Designing a nanobody against a PIN domain protein

The starting design was a 122-residue nanobody set against a largely helical surface of its target, a predicted nucleic acid-binding PIN domain protein from unclassified Candidatus Kentron. Every structure and outcome here came from computation, and none from an experiment.

Target sequence: MDIVIDASAILTVIVDEPERNRVIEITTGHSLVGPGSLPWEIGNAFSSMLKRHRLSLKDAQQGLSIFQSVPIRYLAVDLENAVSIAHANNLYAYDAYFLDCASRHAVPLLTLDRPLRRATERIGVHVLEI

Starting nanobody: QVQLAESGGGLVQAGGSLRLSCAASGRTGRIFAMGWFRQAPGKERDFVAGIGSIGGRTYYADSVKGRFTITRDNYKNTLYLQMDSLKPEDTAVYYCKGEYFGSSLLIPIDVWGQGTLVTVSS

Residues are numbered sequentially along each chain, without an antibody scheme. From the binder's CDR3, F101, L105 and L106 lay across the target helices bearing L11, E41 and A45, while E99 and D110 formed salt bridges to target R52. In CDR1, F32 rested against target M49, R52 and R54, and both R27 and R30 paired with target D113. In CDR2, I54 met a hydrophobic patch around target V15, and Y59 hydrogen-bonded to the backbone of target H53. Each mutant was compared with the parent sequence, meaning the best design up to that point.

1. S103V, S104K and L105T together were predicted to weaken binding greatly. Binder L105 had nestled among target A7, L11, E41 and A45, while both serines only grazed the area around target D95. The mutant could not be placed reliably. Threonine may have been too short and polar to replace leucine, though any of the swaps could have contributed.

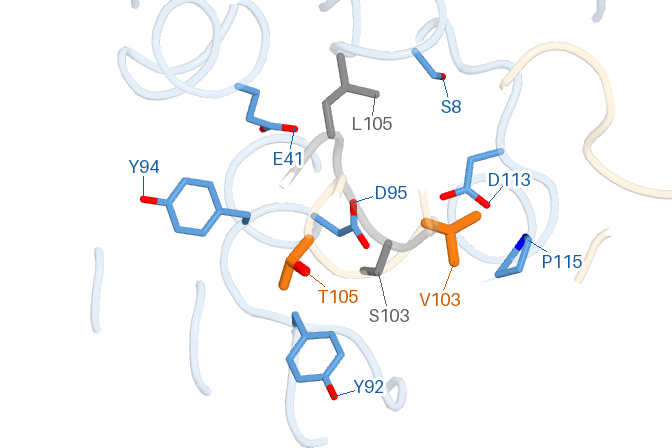
L105T and S103V, laid onto the parent's pose near target E41, Y92 and D95, with old side chains gray, new ones orange and target residues blue. Throughout, dashed lines are the polar contacts of just the one model drawn; only those that persist from model to model count as bonds in the text.

2. L106S with P108I gave a poorer predicted binder. Binder L106 had leaned on target E41, N44 and Y94, and P108 on target R52. Serine offers much less nonpolar surface than leucine, a plausible cost, but there was no dependable structure to confirm it.

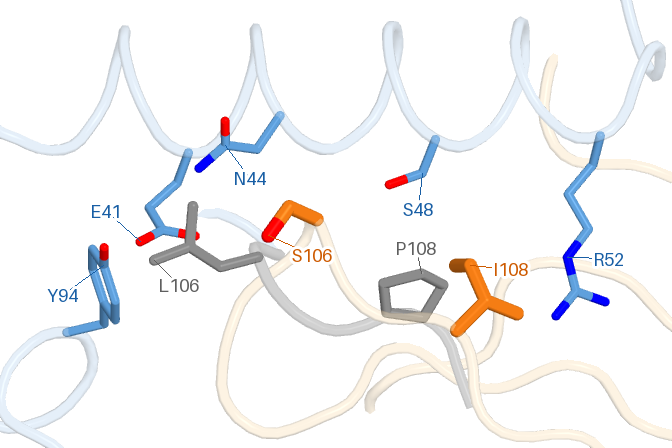
L106S and P108I beside target E41, N44, R52 and Y94.

3. With F32Q, Y59W and S103H, predicted affinity decreased sharply. The binder's F32 ring had covered target M49, R52 and R54, and Y59 had bonded to the target backbone. The new contacts were uncertain, but glutamine lacks the flat ring that suits methionine and arginine, and tryptophan lacks tyrosine's hydroxyl.

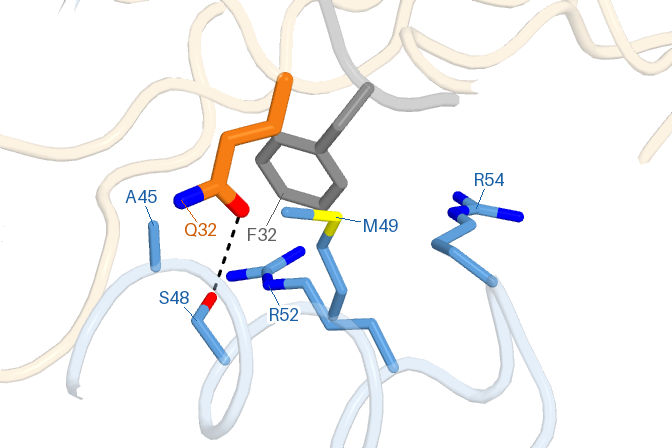
F32Q beside target M49, R52 and R54.

4. I54Y, S103F and P108W were predicted to destabilize the complex severely. Binder I54 had fitted among target V15, F46, M49, L55 and D59. All three swaps added bulky rings, so crowding was a possible cause, although no trustworthy arrangement emerged.

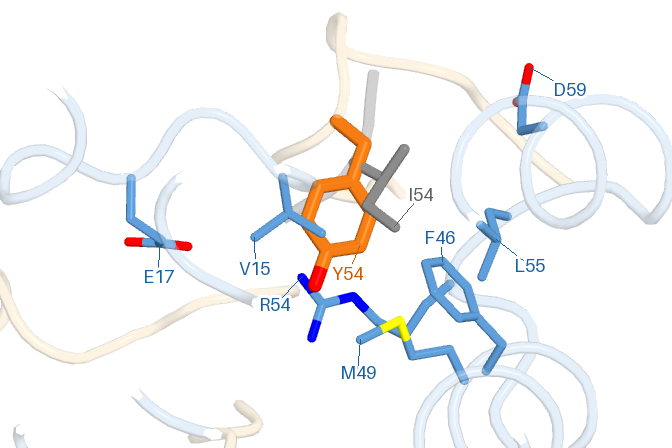
I54Y among target V15, F46, M49 and L55.

5. The mutant carrying S104R and L105N was predicted to bind far worse, and its position on the target was unresolved. Like mutant 1, it put a polar residue where leucine had met target A7, L11 and A45, and a positive charge next door. Losing the hydrophobic contact seemed a likely cause, but the two effects could not be separated.

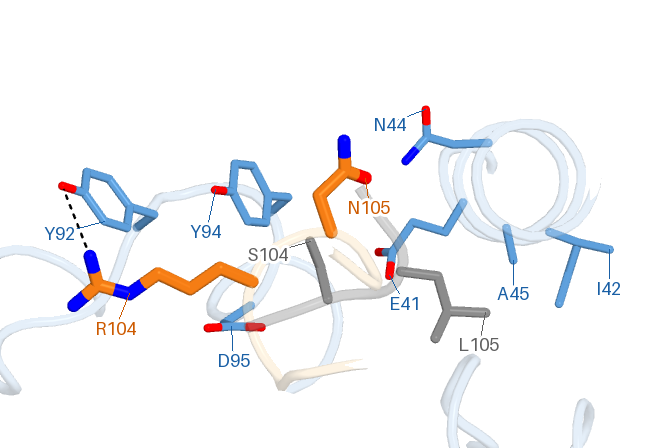
L105N and S104R near target E41, N44, A45 and D95.

6. T28S, L105F and P108E left predicted affinity about the same, so the parent sequence stayed. Binder F105 still reached target A7, L11 and E41, suggesting that another large hydrophobic residue could serve there. Binder E108 gained a salt bridge to target R52 and a hydrogen bond to S48, while S28 made no lasting contact. Losses elsewhere, including hydrogen bonds from binder Y59 and L106, may have offset the gains.

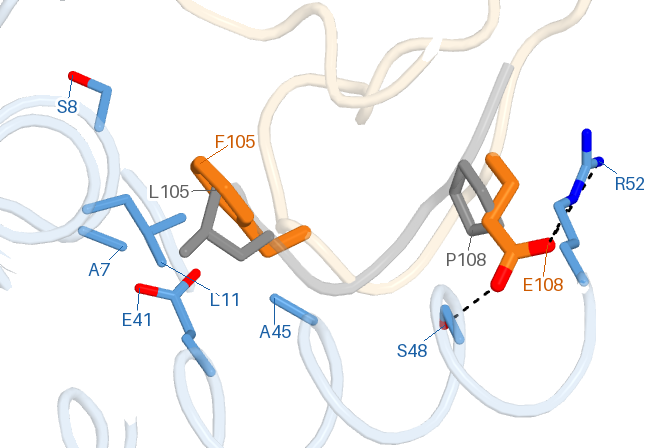
L105F and P108E with target A7, L11, S48 and R52.

7. G29F, G52A and P108V were predicted to strengthen binding, and this mutant became the parent sequence. Where glycine had only skimmed the surface, binder F29 lay against target S8, L112 and D113. Binder A52 made firmer contact with target R54, and V108 kept the contact with target R52. The added nonpolar surface probably outweighed contacts lost by binder R30, I54 and F101, though no single swap could be credited.

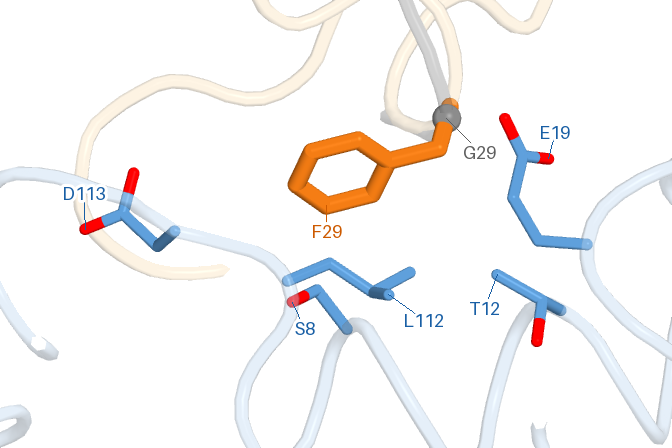
G29F beside target S8, L112 and D113.

8. R30S with I109F was predicted to stabilize the complex, and both swaps joined the parent sequence. By then binder R30 only brushed target D6, S8 and D113, and neither new side chain touched the target consistently. Elsewhere, binder S103 gained a hydrogen bond to target D95, and I107 settled against target Y92. The benefit may have been indirect, perhaps through the shape of CDR3.

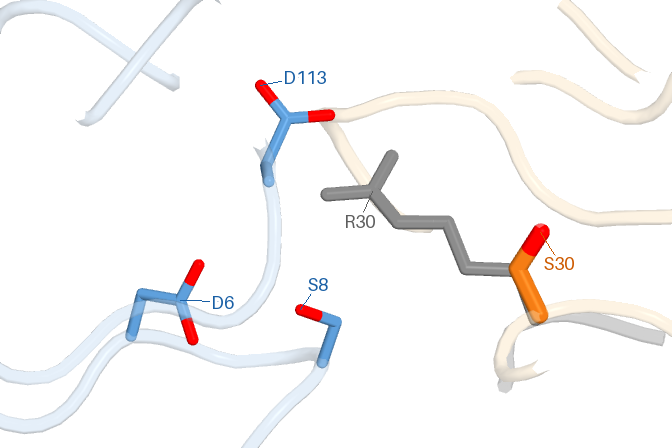
R30S near target D6, S8 and D113.

9. F32W, F101G and L106N produced a much poorer predicted binder, with no reliable placement. Binder F101 had covered target L11, A45 and M49, which glycine has no side chain to reach. Asparagine also made position 106 polar, and tryptophan enlarged the ring beside target M49, so several hydrophobic contacts may have suffered at once.

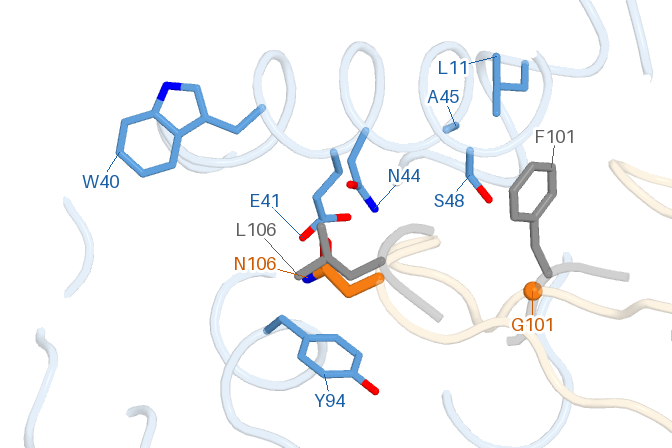
L106N and F101G with target L11, N44, A45 and Y94.

10. After A33E, S53N and Y59L, predicted affinity decreased steeply. Binder A33 had sat against target R54, and S53 had lightly touched target E17. Glutamate might complement arginine yet fail to fit in alanine's space, and leucine cannot supply Y59's side-chain hydrogen bond. Without a credible structure, both explanations remained guesses.

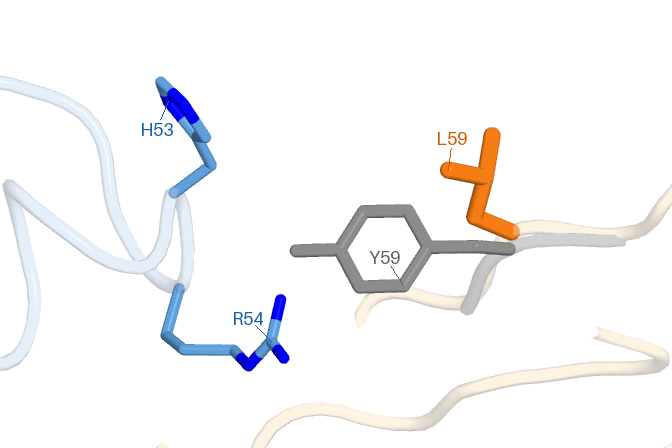
Y59L, laid onto the parent's pose beside target H53 and R54.

11. S53L with R57T was predicted to bind about as well as the parent sequence, which was retained. Binder S53 had been marginally in touch with target E17, and R57 with target S56 and D59. Neither replacement held a contact, suggesting that these peripheral interactions mattered little.

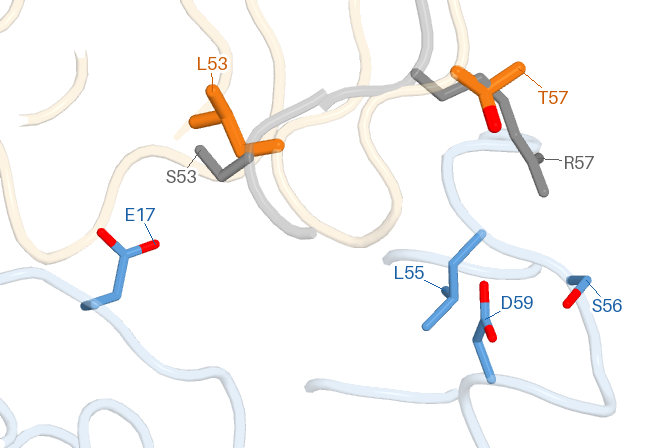
R57T and S53L near target E17, S56 and D59.

12. F29L and L106Y were predicted to weaken binding. Binder L29 kept target E19 and L112 but no longer reached D113, while Y106 met the same target residues as leucine had. The smaller side chain at 29 may have been responsible, but other contacts were gained, so the structure gave no clear explanation.

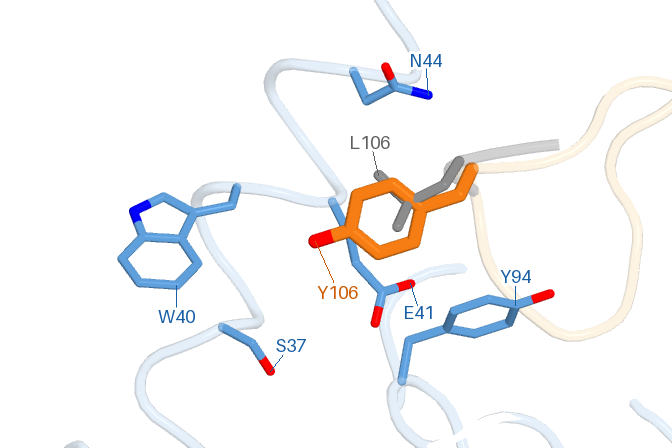
L106Y beside target E41, N44 and Y94.

13. Combining F29G with R57T gave a poorer predicted binder. The ring's contacts with target E19, L112 and D113 gave way to faint ones with E17 and E19, and binder N74 lost target P18. Since R57T had been tolerated in mutant 11, removing the phenylalanine was the likelier cause.

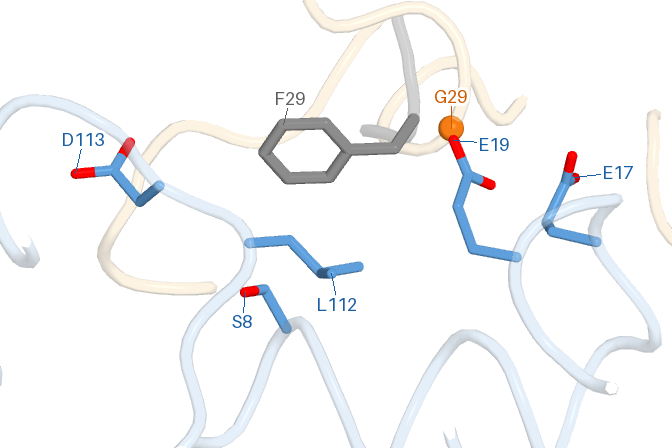
F29G near target E17, E19, L112 and D113.

14. R57T, Y59L and V108Y were predicted to destabilize the complex greatly. Binder L59 lost the hydrogen bond to target H53, while Y108 lay against target S48 and R52. The missing bond was a reasonable suspect, as every mutant replacing Y59 had fared much worse, though the bulk at 108 may also have hurt.

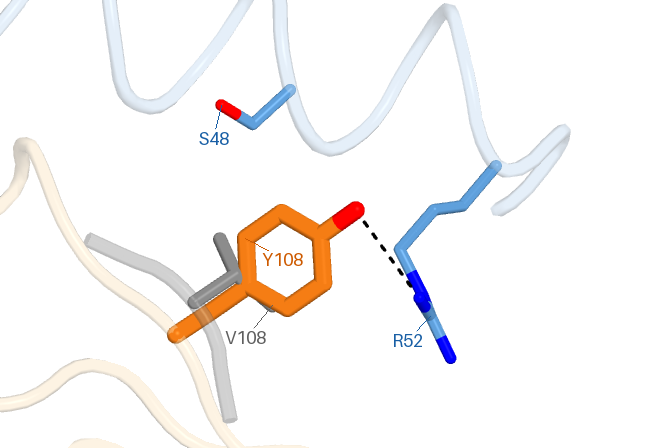
V108Y beside target S48 and R52.

15. The mutant with R27L, S53M and F101Q was predicted to bind much worse and could not be positioned with confidence. Leucine removed the charge that binder R27 had offered target D113, and glutamine put a polar group where F101 had met target L11, A45 and M49. Either loss could explain the result.

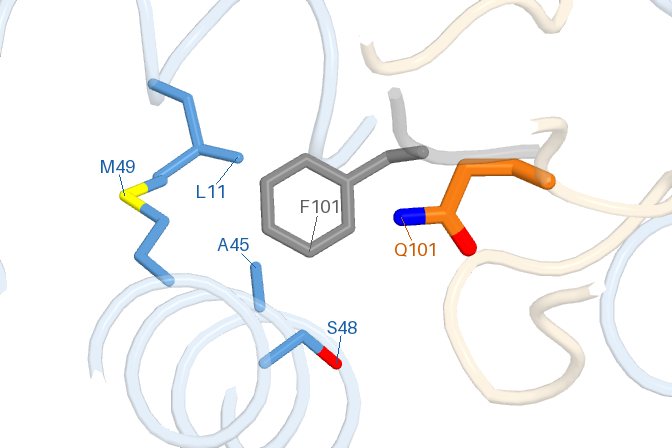
F101Q among target L11, A45, S48 and M49.

The best design overall was mutant 8, carrying G29F, R30S, G52A, P108V and I109F. It was predicted to bind far better than the start, with moderate confidence in its modelled interface.

Final nanobody: QVQLAESGGGLVQAGGSLRLSCAASGRTFSIFAMGWFRQAPGKERDFVAGIASIGGRTYYADSVKGRFTITRDNYKNTLYLQMDSLKPEDTAVYYCKGEYFGSSLLIVFDVWGQGTLVTVSS

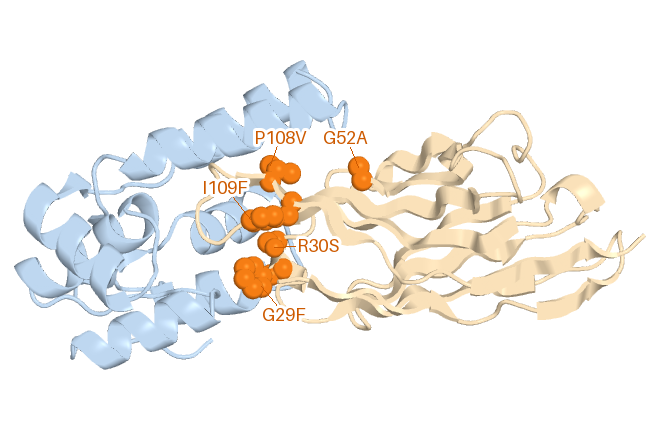
The final complex, with the target pale blue, the binder pale orange and side chains that differ from the start as orange spheres.

For this target, the predictions favored large hydrophobic side chains on the binder: F101 and L105 over target L11 and A45, L106 beside target Y94, and F32 and I54 around target M49. Phenylalanine appeared acceptable at 105 and helpful at 29, where it reached target L112 and D113. Around these, the favored design kept Y59 bonded to the target backbone, R27 paired with target D113, and acidic E99 and D110 facing target R52. It had compact residues at 33, 52 and 108, while 53 and 57 seemed more tolerant of change.

The predictions disfavored mutants with small or polar residues at the hydrophobic positions, a replacement for Y59, a positive charge at 104, or large rings at 54 or 108. Because the swaps always came in groups, each of these preferences remained an inference.